# Reading a nanobody's interface with a DUF497 protein

A leucine sits on a helix of our target, a greasy side chain just beyond a run of acidic ones. The target is a DUF497-containing protein from Alphaproteobacteria, and our binder is a nanobody of 119 residues.

The target sequence, possibly one domain of the protein: MFLTEFEWDESKRLSNIDKHGIDFEDAIEVFLSPLIVAARSMGDEERHIAVGTAAGHVIAVVYTMRSGRCRVISARKARTNERKAYHAQVLGRHSSGTNGLEQG

The starting nanobody: QVKLQESGGGLVQPGGSLRLSCASSVPLSTFMLMGWYRQAPGKQRELVAGIQSYGGTNYADSVKGRFTISRDDAKNTVFLQMNSLTTEDTAVYYCNAVQLKGKRLIEYWGQGTQVTVSS

Nothing here is measured in a lab: every structure and every outcome is a computed prediction. Numbering runs sequentially along each chain, without an antibody scheme. Each mutant is built from, and compared with, the best design so far, which we call the reference.

At the start, the binder's CDR1 loop covers that leucine, target Leu32. CDR2 lies by target Ser33, Pro34 and Thr53 to Gly56, while CDR3 runs alongside the target's first strand.

## CDR3, between the strand and the helix

We begin with p.Arg104Gln, and its predicted annotation is affinity-reducing. Binder Arg104 lies against target Glu5 and forms a salt bridge with it. Glutamine has no charge to offer, which may explain the loss, although the mutant cannot be placed reliably on the target. We keep arginine.

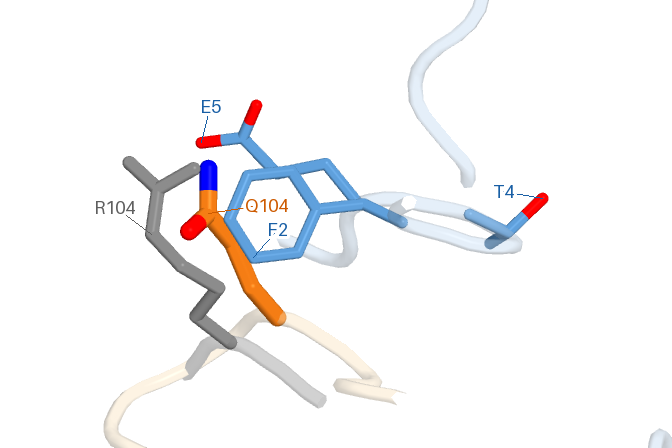
Here is p.Arg104Gln, with the old side chain gray, the new one orange, and target Phe2, Thr4 and Glu5 blue. The close-ups each come from a single predicted structure, whose polar contacts are dashed; the text counts only contacts that most of the models share.

Modeling suggests that p.Leu100Phe loosens binding relative to the reference. Binder Leu100 rests on Glu25 and Ile28 of the target helix. Phenylalanine is also hydrophobic, but larger and flat, and it yields no trustworthy pose from which to read a cause. Leucine stays.

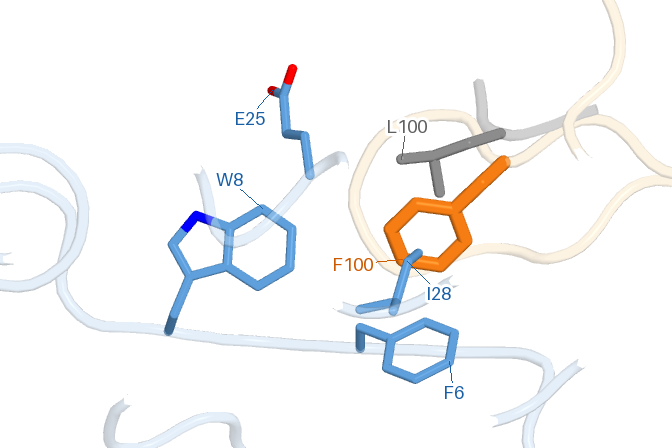
The p.Leu100Phe mutant is laid onto the reference pose, beside target Phe6, Trp8, Glu25 and Ile28.

In silico, the affinity of p.Leu100Tyr improves over the reference. Tyrosine touches target Glu25 and Ile28 just as leucine does, so the contacts leave the gain unexplained. Perhaps its hydroxyl makes a ring more acceptable beside an acidic surface than phenylalanine's bare one. This mutant becomes the reference.

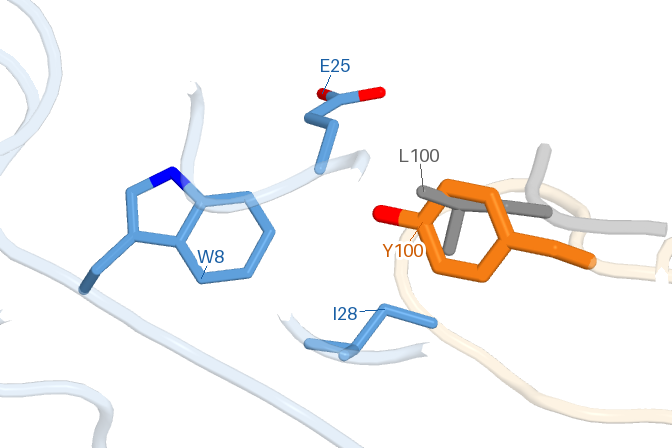
We see p.Leu100Tyr with target Trp8, Glu25 and Ile28.

For p.Tyr100Trp, the computed verdict is strongly affinity-reducing. Where tyrosine sits against target Glu25 and Ile28, tryptophan leaves the binder without a dependable placement. Its fused rings may be too bulky for this spot. We continue with tyrosine.

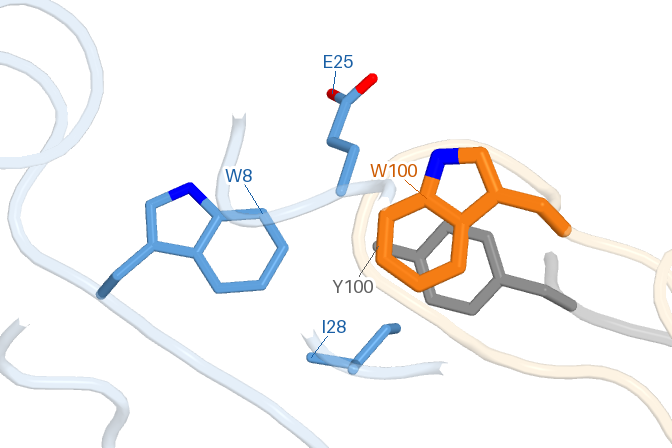
Target Trp8, Glu25 and Ile28 are drawn around p.Tyr100Trp.

## CDR2 and its neighboring loops

The model suggests that p.Tyr54Leu, p.Asn58Asp and p.Lys103Met together loosen binding greatly. In the reference, binder Tyr54 touches target Glu29, Ala55 and Gly56, and binder Asn58 meets target Pro34. Binder Lys103 lies over target Phe6 and Trp8, pairing backbones with the former. The mutant's pose is uncertain. Adding an acid and removing a base could be costly against an acidic site, but we cannot single out any change, and none is kept.

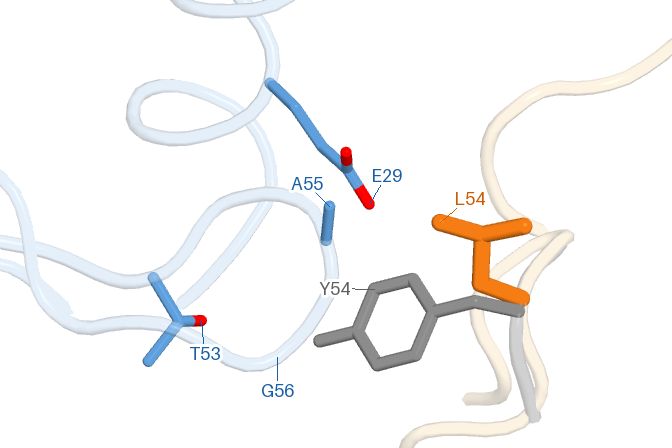
With the mutant laid onto the reference pose, p.Tyr54Leu appears near target Glu29, Thr53, Ala55 and Gly56.

With p.Leu33Val, p.Tyr54Ile and p.Asn58Tyr, computed affinity is about on par with the reference. The valine still reaches target Leu32, while the isoleucine keeps only target Ala55. The new tyrosine retains target Pro34, adds target Ser33 and hydrogen-bonds to the backbone of target Leu32. The binder also shifts, and its Gln52 loses a hydrogen bond to target Glu29. Gains and losses may cancel; the reference stands.

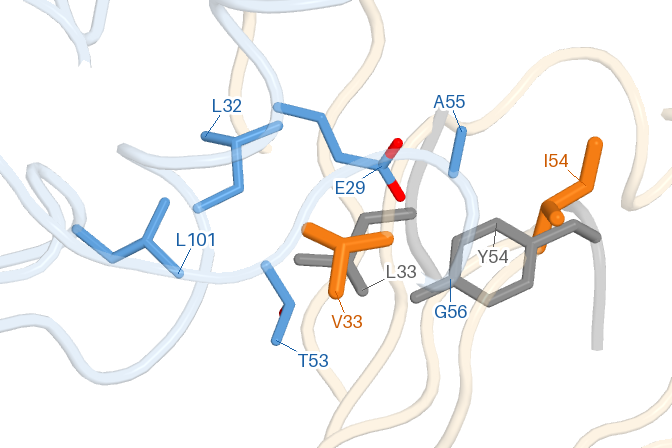
Both p.Tyr54Ile and p.Leu33Val are shown, with target residues including Glu29, Leu32 and Ala55.

The predicted annotation for p.Ser53Arg, p.Gly56Ser and p.Tyr100Leu together is strongly affinity-enhancing. Binder Ser53 and Gly56 have no consistent partners. Now Arg53 forms salt bridges with target Asp26 and Glu29, Ser56 grazes target Thr53, and the restored Leu100 keeps target Glu25 and Ile28. Elsewhere, binder Leu105 picks up target Met1, and binder Gln52 loses its hydrogen bond to target Glu29.

Since leucine merely returns us to the starting residue, the gain probably comes from CDR2. A positive charge facing the acidic helix is an attractive explanation, though no mutant isolates it. All three changes go forward.

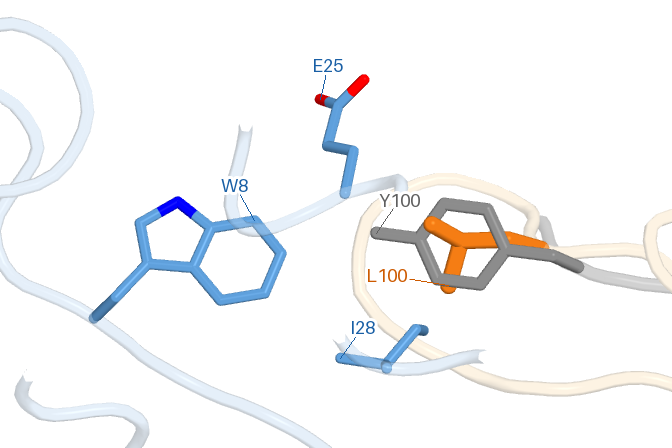
This view shows p.Tyr100Leu beside target Trp8, Glu25 and Ile28.

## The packing surfaces of CDR3 and CDR2

Modeling indicates that p.Leu100Val loosens binding sharply against this new reference. Valine is shorter than leucine and branches next to the backbone, so it may fail to reach target Glu25 and Ile28. Without a credible pose, that remains an inference. We retain leucine.

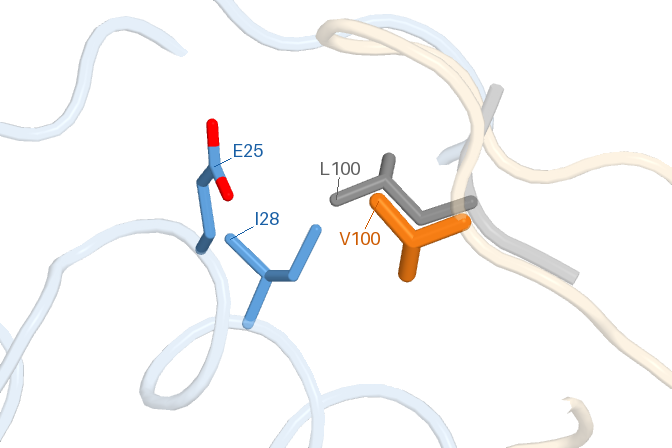
Here p.Leu100Val is drawn with target Glu25 and Ile28.

In silico, affinity declines with p.Leu105Tyr. Binder Leu105 nestles against target Met1, Thr4 and Phe6, making a backbone-to-backbone hydrogen bond with Thr4. Tyrosine instead contacts target Phe6, Ile28 and Leu32 and bonds to the backbone of Ile28, while binder Met32 loses touch with that isoleucine. The new contacts apparently do not repay the lost ones, and leucine stays.

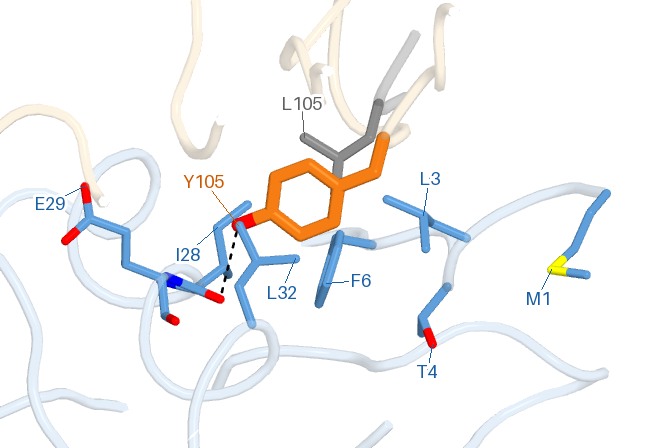
Around p.Leu105Tyr, the target residues include Met1, Thr4, Phe6, Ile28 and Leu32.

For p.Tyr54Arg, the prediction reads roughly affinity-neutral. Arginine leans on target Ala55 as tyrosine does, and binder Gln52 gains packing against target Thr53. No salt bridge appears, so arginine's long stem may simply stand in for the ring. The reference keeps tyrosine.

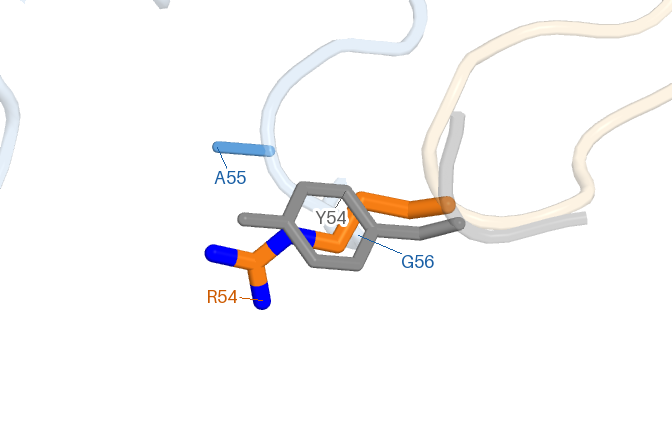
Target Ala55 and Gly56 accompany p.Tyr54Arg.

The modeled complex suggests that p.Ser56Thr, p.Leu100Asn and p.Lys103Ala together make binding much looser. Threonine settles against target Thr53, which serine only brushes. Alanine preserves lysine's contacts with target Phe6 and Trp8, backbone bond included. Asparagine trades leucine's packing on target Glu25 and Ile28 for hydrogen bonds to Glu25, and binder Gln52 swaps a hydrogen bond from target Ser33 to Glu29. Uncovering the hydrophobic isoleucine is a plausible cost, but the changes are confounded. We take none forward.

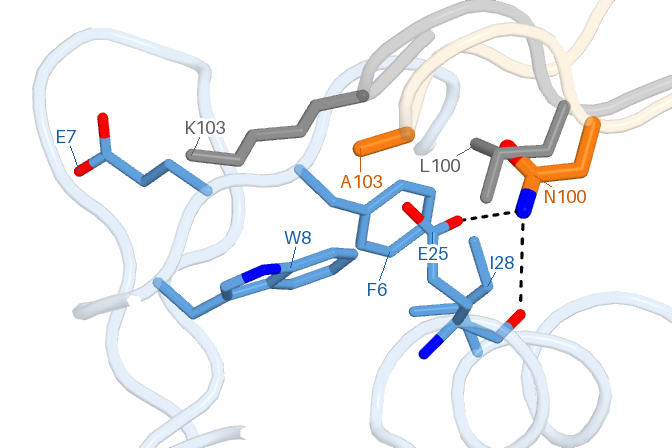
We see p.Lys103Ala and p.Leu100Asn with target Phe6, Glu7, Trp8, Glu25 and Ile28.

The computed affinity of p.Tyr54Asn falls far below the reference. Asparagine still touches target Ala55, but the binder moves: its Gln52 loses a hydrogen bond to the backbone of target Thr53, and its Asn58 leaves target Pro34. A short polar side chain may support this loop less well than tyrosine or arginine. Tyrosine remains.

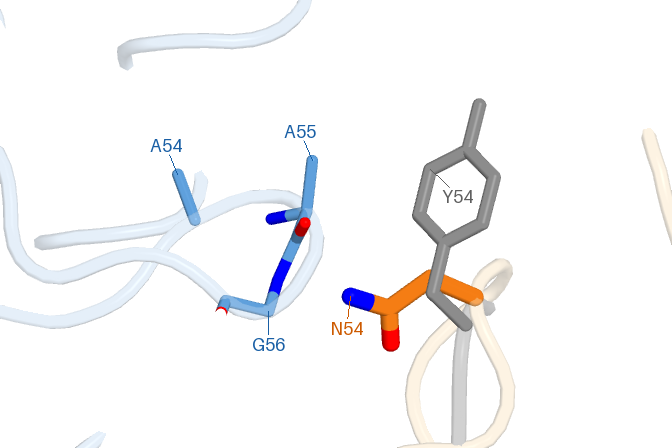
This is p.Tyr54Asn beside target Ala54, Ala55 and Gly56.

The predicted label for p.Leu105Ile is affinity-reducing. Isoleucine keeps target Thr4 and Phe6, including the backbone bond, but exchanges target Met1 for Leu32, while binder Gln52 gains packing on target Thr53. Tyrosine at this position also loses target Met1, so leucine's shape may suit that corner better. We keep it.

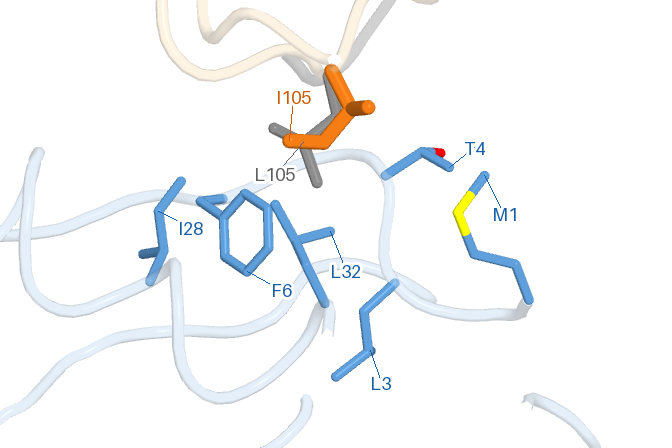
Here p.Leu105Ile sits among target Met1, Leu3, Thr4, Phe6, Ile28 and Leu32.

## Around target Glu29 and Leu32

The modeled complex suggests that p.Met32Asn, in CDR1, tightens binding. Methionine spreads across target Ile28, Glu29 and Leu32, whereas asparagine concentrates on Glu29 and hydrogen-bonds to it. Binder Gln52, Leu100 and Lys103 also gain packing on target Thr53, Phe6 and Glu7, respectively. An amide plausibly suits the carboxylate better, and its smaller size may let the other loops settle. This is our new reference.

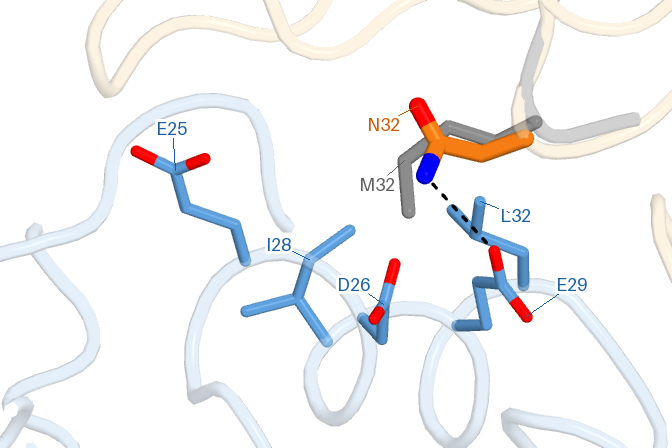
Target Glu25, Asp26, Ile28, Glu29 and Leu32 are shown with p.Met32Asn.

In silico, p.Val98Ile has about the same affinity as the reference. Binder Val98, in CDR3, touches target Met1 and Leu32. Isoleucine keeps only the leucine, and binder Glu107 also parts from target Met1. It seems that not every contact with that methionine matters. Valine stays.

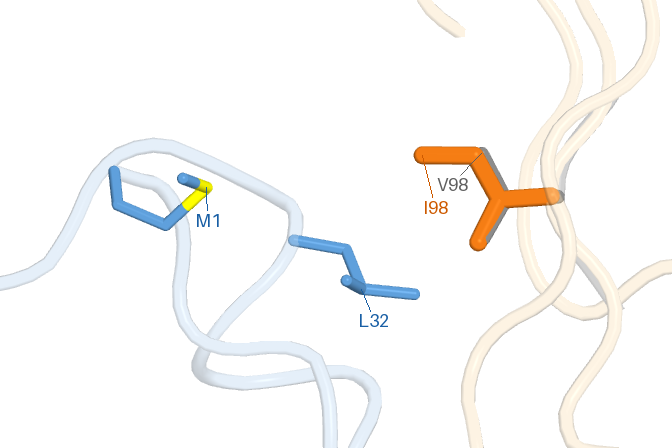
We see p.Val98Ile with target Met1 and Leu32.

For p.Leu33Gly, the computed annotation is strongly affinity-reducing. Binder Leu33 lies against target Leu32, and glycine holds no lasting contact. The pose shifts, so binder Asn32 moves from target Glu29 to Leu32, and binder Gln52 loses its bond to the backbone of Glu29. Binder Asn58 and Arg104 find target Val90 and Leu3, respectively, without making up the loss. We keep leucine, which appears to hold the interface in register.

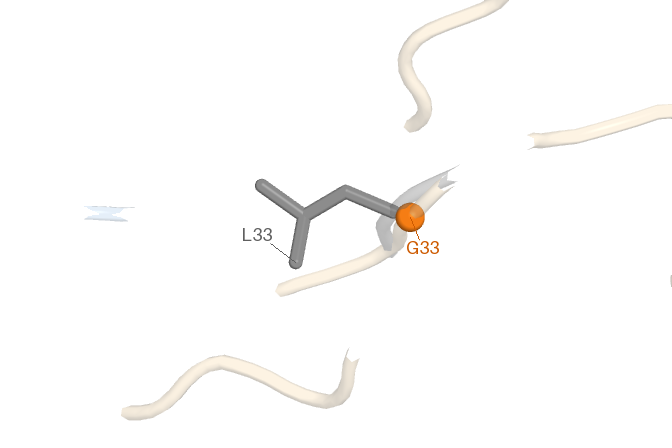
For p.Leu33Gly, the old binder is laid onto the new pose, with no target residue near enough to draw.

## Polar contacts of CDR2 and CDR3

The modeled complex suggests that p.Ser56Thr leaves binding essentially unchanged. In this reference, binder Ser56 both touches target Thr53 and hydrogen-bonds to it. Threonine keeps only the packing, so either the bond is worth little or the added methyl compensates. This also hints that threonine is not the main problem in the earlier triple mutant. Serine is retained.

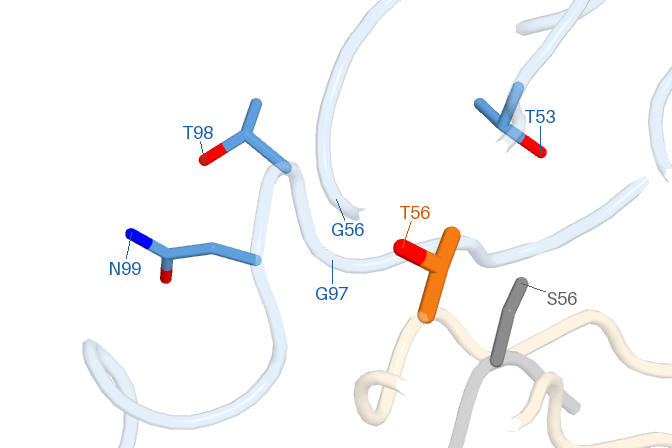
Here p.Ser56Thr appears with target Thr53, Gly56, Gly97, Thr98 and Asn99.

With p.Arg53Leu, p.Arg104Ser and p.Leu105Phe, predicted affinity declines steeply. The binder gives up the arginines that pair with target Asp26, Glu29 and Glu5, and a ring replaces the leucine lying against target Met1, Thr4, Phe6 and Leu32. No reliable pose emerges. Lost charge and altered shape could both contribute, but we cannot apportion the effect. The reference stands.

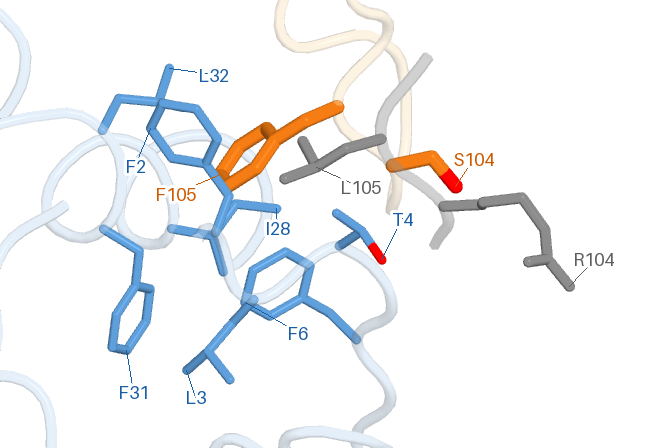
Both p.Leu105Phe and p.Arg104Ser are shown, with target residues including Thr4, Phe6, Ile28 and Leu32.

## The whole interface

The best design overall carries p.Met32Asn, p.Ser53Arg and p.Gly56Ser. It is predicted to bind far better than the start, and its interface is modeled with confidence.

Its sequence: QVKLQESGGGLVQPGGSLRLSCASSVPLSTFNLMGWYRQAPGKQRELVAGIQRYGSTNYADSVKGRFTISRDDAKNTVFLQMNSLTTEDTAVYYCNAVQLKGKRLIEYWGQGTQVTVSS

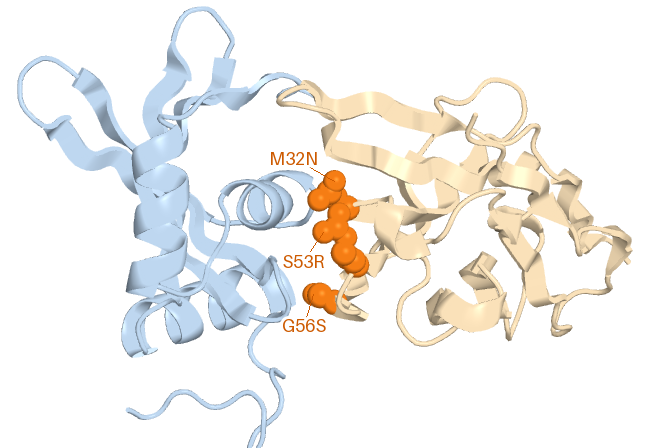
The whole final complex shows the target in pale blue, the binder in pale orange, and side chains that differ from the start as orange spheres.

So what does this target want? The predictions favor positive charges and hydrogen-bond donors opposite its acids: binder Arg53 at target Asp26 and Glu29, binder Asn32 at target Glu29, and binder Arg104 at target Glu5. Remember that the case for Arg53 rests on combined changes.

They also favor closely fitted hydrophobic packing, with binder Leu33 on target Leu32, binder Leu105 by target Thr4 and Phe6, and leucine or tyrosine at binder position 100, over target Ile28. Tyrosine leads there in the starting background but is untested alongside the final changes. The favored pose pairs the backbones of binder Lys103 and Leu105 with the target, and keeps binder Gln52 bonded to target Ser33 and Thr53.

There is some freedom in the binder: tyrosine or arginine at 54, serine or threonine at 56, and valine or isoleucine at 98. The predictions argue against stripping the side chain from 33, placing asparagine at 54, or neutralizing 104. They also disfavor phenylalanine, tryptophan or valine at 100, and tyrosine or isoleucine at 105, where the shape of a side chain appears to count as well as its hydrophobicity.